The site on this target, a cyclic-phosphate processing Receiver domain-containing protein from unclassified Caudoviricetes, poses a mixed chemical problem. A helix carrying a tryptophan and acidic side chains lies beside a strand with polar backbone groups, so a binder must cover greasy surface without leaving buried charges or hydrogen-bonding groups unpaired.

Target: MKIWVDDERPMPWTDGIRDITRIHATTSEEAIQWLEAWRRNNAQRDRPLGYMVDEVSLDHDLGGDDTGMKVLDWMIEHEVWPQELTIHTSNPPARKQMLAAANAEAPEWVNISVIYDHLKKEDSE

Starting nanobody: EVQLVESGGGLVQAGGSLGLSCSASGLTFSDYITGWYRQAPGKQREFVARILDEDFAVYADTVKGRFTISRDNAKNTVYLQMNSLKPEDTAVYYCSSQDYDLRYYWGQGTLVTVSS

Computed backbone of the complex, before any changes:
Amino acid sequence: MKIWVDDERPMPWTDGIRDITRIHATTSEEAIQWLEAWRRNNAQRDRPLGYMVDEVSLDHDLGGDDTGMKVLDWMIEHEVWPQELTIHTSNPPARKQMLAAANAEAPEWVNISVIYDHLKKEDSE
Amino acid sequence: EVQLVESGGGLVQAGGSLGLSCSASGLTFSDYITGWYRQAPGKQREFVARILDEDFAVYADTVKGRFTISRDNAKNTVYLQMNSLKPEDTAVYYCSSQDYDLRYYWGQGTLVTVSS
């Protein structure tokens, strides 16, 4: 299962193959509900459907007061982590804060990375 | 061409129950994440419930324990059973399906009015 948390931008994982386990959540509340449902499912039985959290990708600014930092704080508090944690915000202060929190709190087996669609060096000039 | 059609809306008293249906043509619900959103007058559309699989559904905190989403693959229909309704549940309810390329398909909505 891969979760893309963004109120505007589409998932980057489109490869022409339909996969219903690729989830676009537009709010922190929805993203947290998918992670919570995964935690309950994973804790209570053998995993015949294979709903593992392979990746969570977070924007920061989700409209209004909503932020991807709320999802990260929830993951830290409840000790729920994907194999891959990606931060894809174009907000530099938020990106730095989220990376610092993730690097400080995530287990060593979590791969943490950043996606820069609009922050490539050549685009900033 | 994809079409989603909601039905089952109406007027109900607080504490009552109501069942919504969403039927589709041009897509198969078992291949999509399908759910319900609602919009009250003057407010943003909000997430209510979404279903990935028969055993895997998610709910907004405001409806947990009162609402149940389900899917009938043979009828290509998604349901929302709403129990213990409150005036705050008054809204237009929309069925929506997410495509793998992030196209969202929306129904036209069905009005639910909960009177006190």
């Amino acid at each position: 299962m891969k979760i893309w948390v963004d109120d505007e931008r589409p998932m980057p994982w489109t490869d022409g193959i339909r996969d219903i386990t690729r989830i676009h959540a537009t709010t922190s509340e929805e993203a947290i509900q998918w992670l919570e449902a995964w935690r309950r499912n994973n804790a209570q039985r053998d995993r015949p459907l294979g709903y593992m959290v392979d990746e969570v990708s977070l924007d920061h600014d989700l409209g209004g007061d909503d932020t991807g930092m709320k999802v990260l704080d929830w993951m830290i508090e409840h000790e729920v982590w994907p194999q891959e944690l990606t931060i894809h915000t174009s907000n530099p202060p938020a990106r730095k804060q989220m990376l610092a929190a993730a690097n400080a709190e995530a287990p060593e087996w979590v791969n943490i990375s950043v996606i820069y669609d609009h922050l490539k060096k050549e685009d900033s000039e | 061409e994809v079409q989603l059609v909601e039905s089952g809306g109406g007027l109900v008293q607080a504490g009552g129950s109501l069942g919504l249906s969403c039927s589709a043509s041009g897509l198969t619900f078992s291949d999509y994440i399908t759910g319900w959103y609602r919009q009250a007058p003057g407010k943003q559309r909000e997430f209510v419930a979404r279903i990935l699989d028969e055993d895997f559904a998610v709910y907004a905190d405001t409806v947990k324990g009162r609402f149940t989403i389900s899917r009938d693959n043979a009828k290509n229909t998604v349901y929302l059973q709403m129990n213990s309704l409150k005036p705050e549940d008054t809204a237009v309810y929309y069925c929506s399906s997410q495509d793998y390329d992030l196209r969202y398909y929306w129904g036209q909505g069905t009005l639910v009015t909960v009177s006190s």

Numbering runs sequentially along each chain, without an antibody scheme. All structures and outcomes here come from computational prediction, not measurement. Each variant is built on and compared with the reference, the best design so far.

## Variant 1: R50S, V58I, Y104R

In the binder's CDR2, R50 forms a salt bridge with target E30 and a hydrogen bond to the H24 backbone, while V58 rests on target Q33 and W34. In CDR3, Y104 hydrogen-bonds to target H24.

Checked in silico, the trio looks like a large upgrade and becomes the reference. The pose shifts: S50 meets target W34, I58 keeps valine's partners, and R104 bonds to the target's H24 backbone. Framework Y37 now bonds to target E30, so other residues may be taking over R50's polar duties.

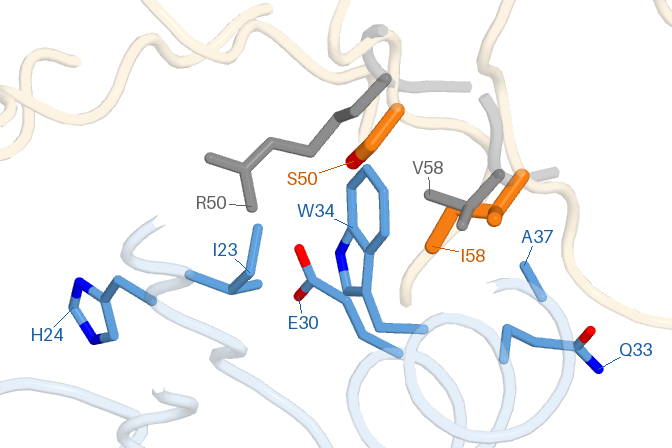
V58I and R50S near target H24, E30, Q33 and W34, with old side chains gray, new ones orange and target residues blue. Only one of the repeated predictions is pictured each time, with dashes for its possible hydrogen bonds; only those that persist from model to model count as bonds in the text.

## Variant 2: I33V, S50R, L102F

The binder's I33 touches target I23 and W34, S50 touches W34, and L102 touches M11 and T14.

These substitutions are predicted to compromise binding severely, and the reference stays. No reliable pose emerges. Arginine may no longer fit the shifted interface, though either companion could be responsible.

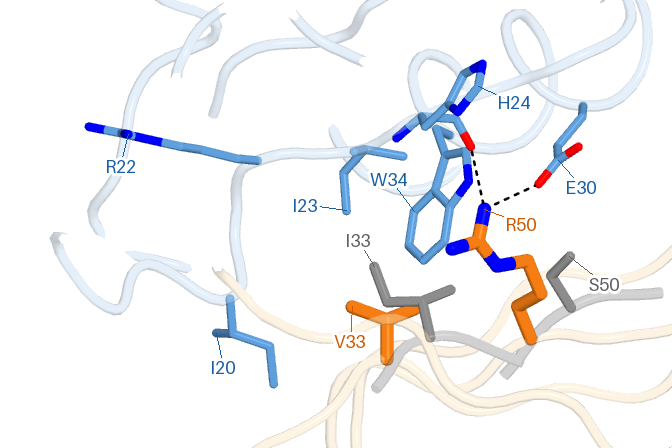
S50R and I33V with target I23, H24, E30 and W34.

## Variant 3: Y32E, I33G, L52R

In CDR1, Y32 has no stable partner and I33 lies against target I23 and W34. In CDR2, L52 touches target T21 and W34.

With all three, engagement will likely be enhanced, making this the reference. E32 forms a salt bridge with target R22, and R52 lies along target T21, I23 and W34. G33 gives up isoleucine's contacts, possibly leaving room for the arginine.

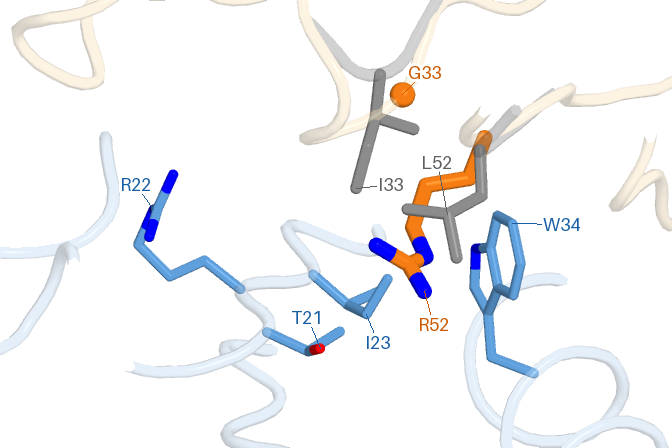
L52R and I33G beside target T21, R22, I23 and W34.

## Variant 4: S50H, F56Y, Y59R

The binder's S50 sits against target W34, F56 covers W34, A37 and N41, and Y59 grazes Q33.

The modelled association deteriorates, so the variant is dropped. H50 still touches target W34, R59 still grazes Q33, and Y56 adds contact with L49 and a hydrogen bond to N41. These contacts do not explain the loss: an extra bond need not improve a design.

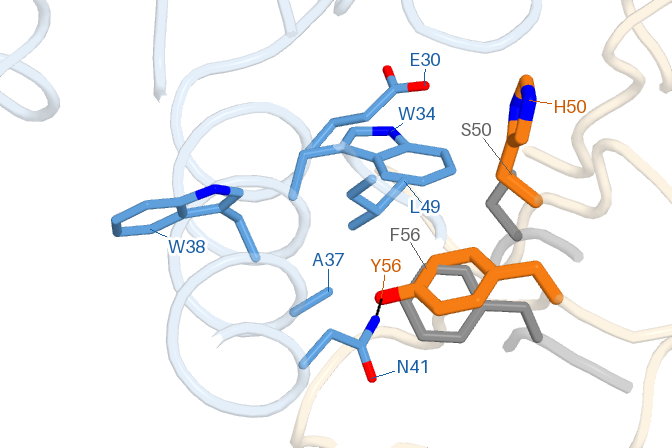
F56Y and S50H with target W34, A37, N41 and L49.

## Variant 5: R52L, Y100E

The binder's R52 spans target T21, I23 and W34. Y100 leans on target R18 and bonds to it through its own backbone.

Relative to the reference, which stays, this is a poorer predicted binder. L52 loses target T21, and E100 leaves R18 and only brushes W13. Either loss could matter.

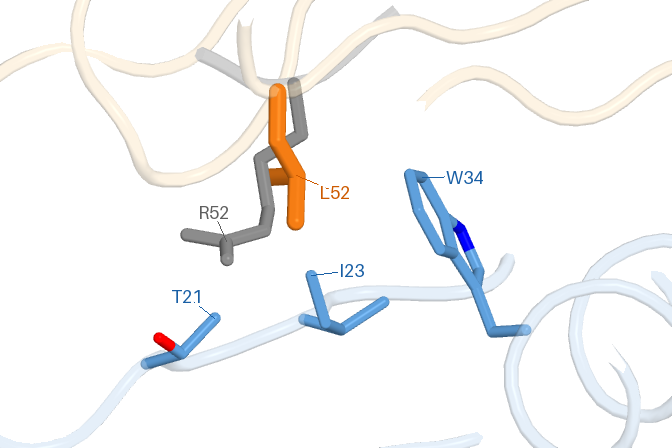
R52L beside target T21, I23 and W34.

## Variant 6: S50G, I51P, D101A

The binder's S50 contacts target W34, while I51 and D101 only skim target W34 and W13, respectively.

The variant shows sharply reduced predicted binding and is discarded. Its placement is uncertain. Proline removes a backbone hydrogen-bond donor and glycine adds flexibility, so together they may unsettle the base of CDR2.

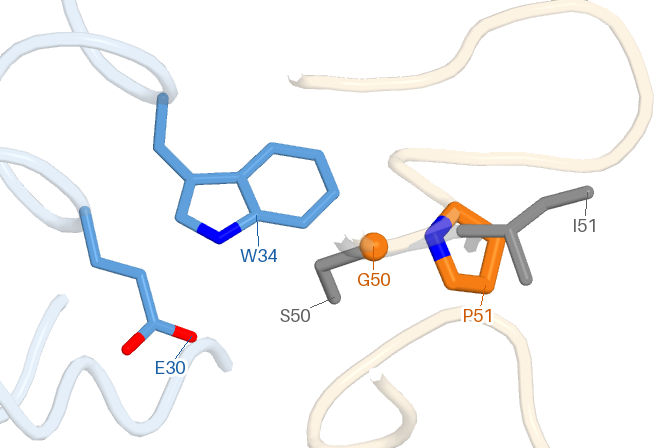
S50G and I51P laid onto the reference pose, near target E30 and W34.

## Variant 7: Q98D, L102M

In CDR3, Q98 rests on target H24, and L102 on target M11 and W13.

In silico, the pair looks like an upgrade and becomes the reference. D98 hydrogen-bonds to target H24, whose side chain R104 releases, and M102 keeps M11. Binder E32 gains contact with target M11 and a backbone-to-backbone bond with H24. A carboxylate plausibly suits the histidine, though the two substitutions share the credit.

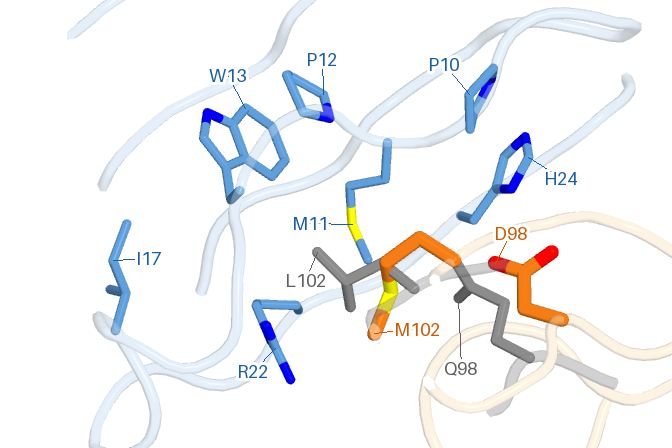
L102M and Q98D with target M11, W13, R22 and H24.

## Variant 8: D31S, D55G, Y100E

The binder's D31 skims target R22 and I23, D55 has no lasting contact, and Y100 now only brushes target D15.

The set appears to boost predicted binding and is carried forward. None of the new residues holds a steady contact, but binder F56 gains target P48 and L49. The benefit may be indirect, with G55 letting CDR2 settle differently. Y100E also appeared in variant 5, so it does not decide an outcome alone.

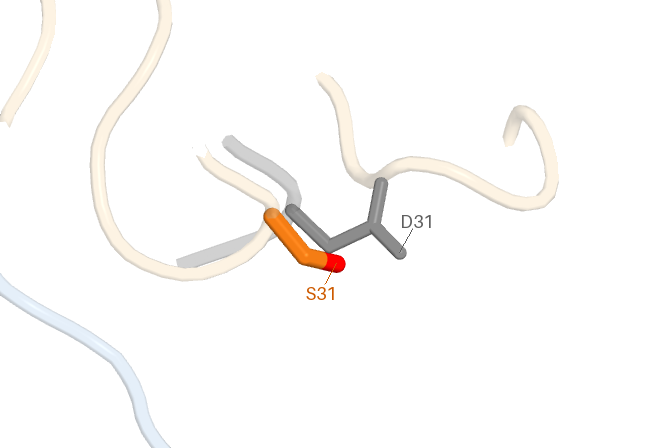
D31S, with no target residue close enough to be drawn.

## Variant 9: S50T, I58E, Y59F

The binder's S50 and I58 both press on target W34. I58 also meets target Q33, which Y59 grazes.

With these substitutions, engagement will likely be badly impaired, and the reference stands. No dependable complex is predicted. Placing a charge against the tryptophan, near an acidic stretch of helix, is a plausible cause.

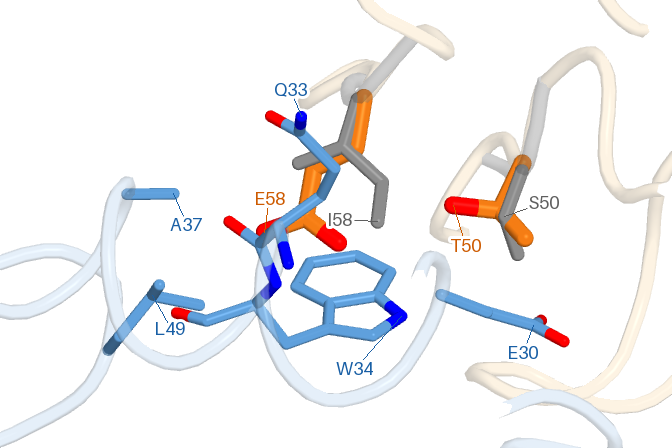
I58E and S50T laid onto the reference pose, near target E30, Q33 and W34.

## Variant 10: S50Y, Y59E, D98T

The binder's S50 touches target W34, Y59 lies at the edge of Q33, and D98 bonds to H24.

The computed association deteriorates steeply, so none is kept. The binder finds no convincing position. Tyrosine may crowd the target's tryptophan, while threonine removes the charge beside its histidine.

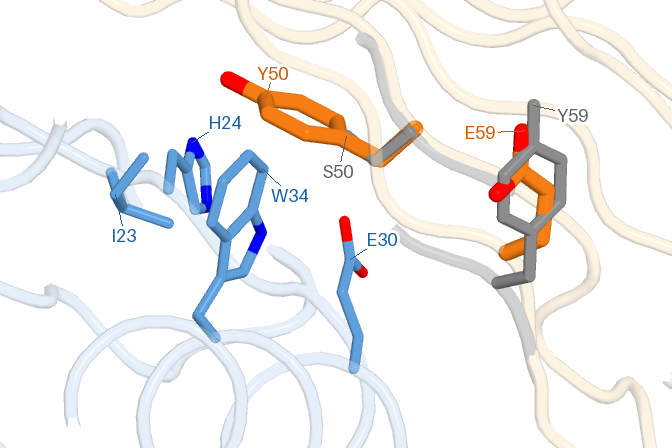
S50Y and Y59E laid onto the reference pose, near target H24, E30 and W34.

## Variant 11: S50N, I58M, R104Y

The binder's S50 and I58 adjoin target W34, and R104 bonds to the target's H24 backbone.

This is a far poorer predicted binder than the reference, which remains. Without a trustworthy pose the cause is open, but the substitutions disturb the helix and strand contacts at once.

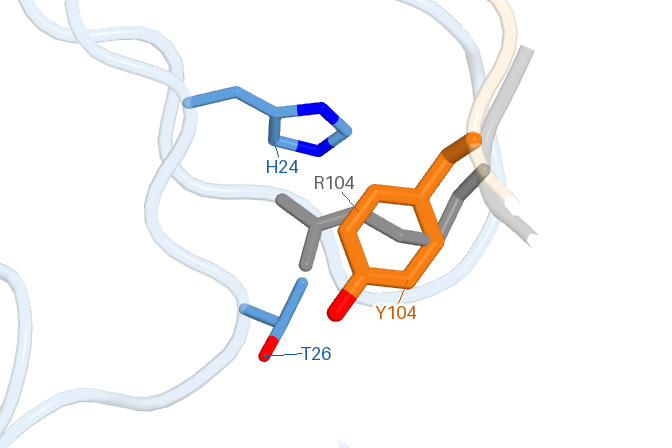
R104Y laid onto the reference pose, beside target H24 and T26.

## Variant 12: R52E, D98H, M102Y

The binder's R52 touches target T21 and W34 and now bonds to the R22 backbone. D98 holds target H24, and M102 meets M11.

The variant shows greatly reduced predicted binding and is set aside. Its docking is unresolved. Glutamate cannot donate a hydrogen bond to a backbone carbonyl as arginine can, which may contribute.

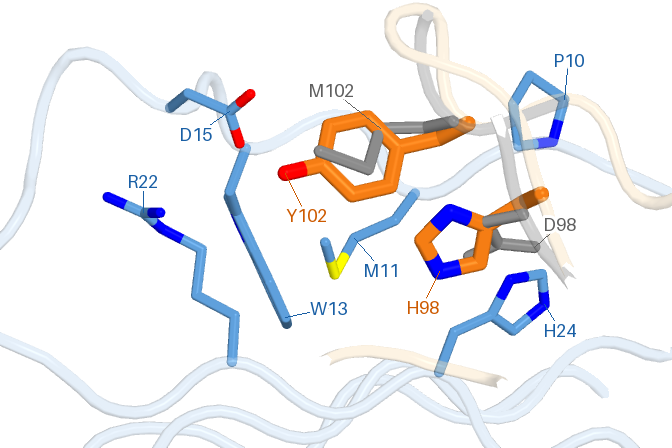
M102Y and D98H laid onto the reference pose, near target M11, W13 and H24.

## Variant 13: S31D, E32Y, R52L

All three restore starting residues. The binder's S31 has no steady partner, E32 touches target M11 and R22 and pairs with the H24 backbone, and R52 links target T21, R22 and W34.

In silico, this looks like a downgrade and is not kept. Y32 retains those contacts and adds a bond to target R22, while D31 skims it. L52 loses target T21 and the R22 backbone bond, and F56 loses P48 and L49. Together with variant 5, this suggests that arginine suits position 52 better than leucine.

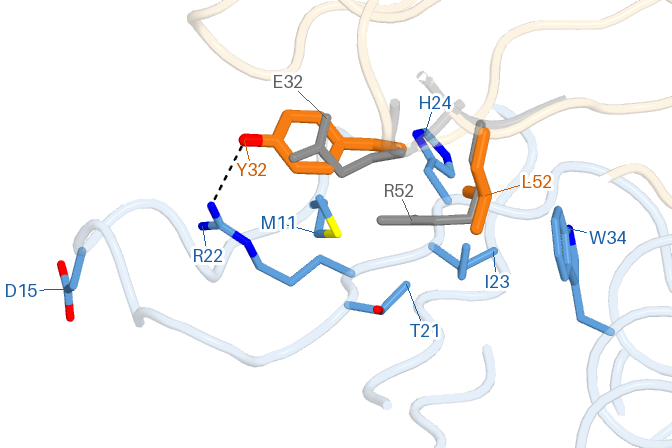
E32Y and R52L with target M11, T21, R22, H24 and W34.

## Variant 14: E32M, I58N, R104T

The binder's E32 and R104 both bond to the target's H24 backbone, and I58 covers target Q33 and W34.

Predicted binding falls drastically, leaving the reference in place. No credible arrangement appears. Asparagine probably covers tryptophan poorly, and threonine lacks arginine's reach.

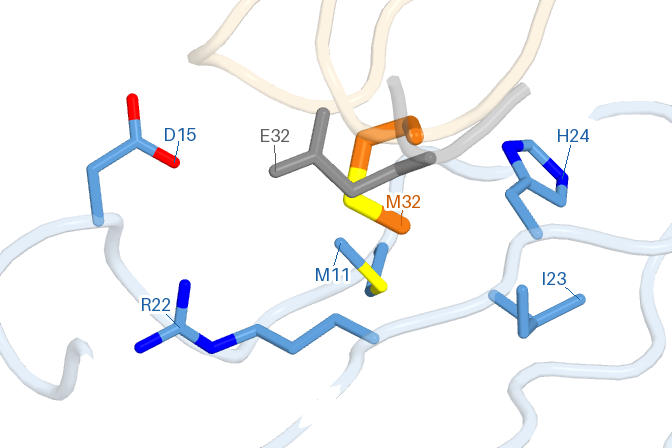
E32M laid onto the reference pose, near target M11, R22 and H24.

## Variant 15: E32L, G33T

The binder's E32 lies against target M11 and R22 and bonds to the H24 backbone, while G33 just brushes H24.

With this pair, engagement will likely be impaired, so the reference holds. T33 reaches target W34, but L32 has no steady contact. CDR1 may be trading its hold on the strand for less useful packing.

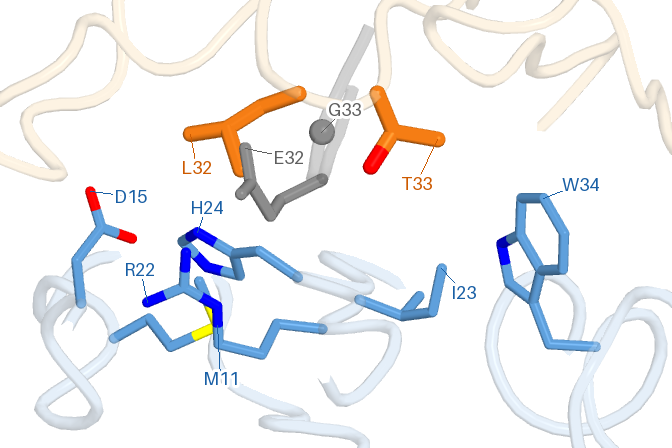
E32L and G33T with target M11, R22, H24 and W34.

## What the predictions favor

The best design is variant 8, which accumulates the substitutions of variants 1, 3, 7 and 8. It has a confidently modelled interface and is predicted to bind far better than the starting nanobody.

Final design: EVQLVESGGGLVQAGGSLGLSCSASGLTFSSEGTGWYRQAPGKQREFVASIRDEGFAIYADTVKGRFTISRDNAKNTVYLQMNSLKPEDTAVYYCSSDDEDMRRYWGQGTLVTVSS

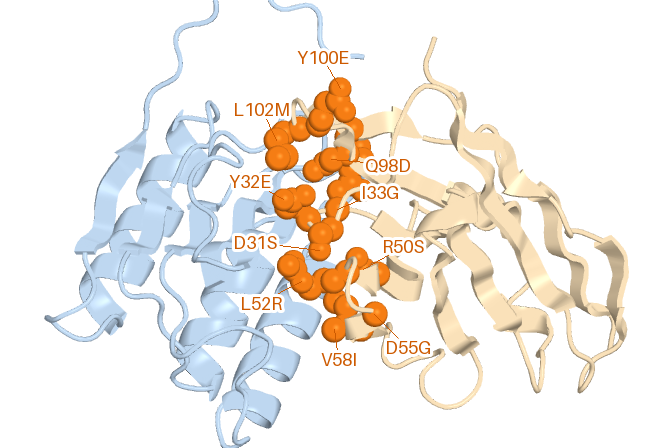
The final complex, with the target pale blue, the binder pale orange and side chains that differ from the start as orange spheres.

On the target's helix, the predictions favor surrounding W34 with the binder's small S50, long R52, aromatic F56 and branched, nonpolar I58. Framework Y37 and F47 cover the target surface around E30, while D61 and K64 hydrogen-bond to target Q33.

Along the target's strand, they favor polar partners: arginines at binder positions 52 and 104 for the backbone, aspartate at 98 for target H24, and glutamate at 32, followed by glycine, pairing backbones with H24. Nonpolar M102 covers target M11.

Because substitutions came in groups, these preferences remain inferences. The predictions argue against replacing binder S50, since every larger or smaller alternative belonged to a poorer variant. They also disfavor polar residues at 58, leucine or glutamate at 52, proline at 51, and giving up hydrogen bonds to target H24.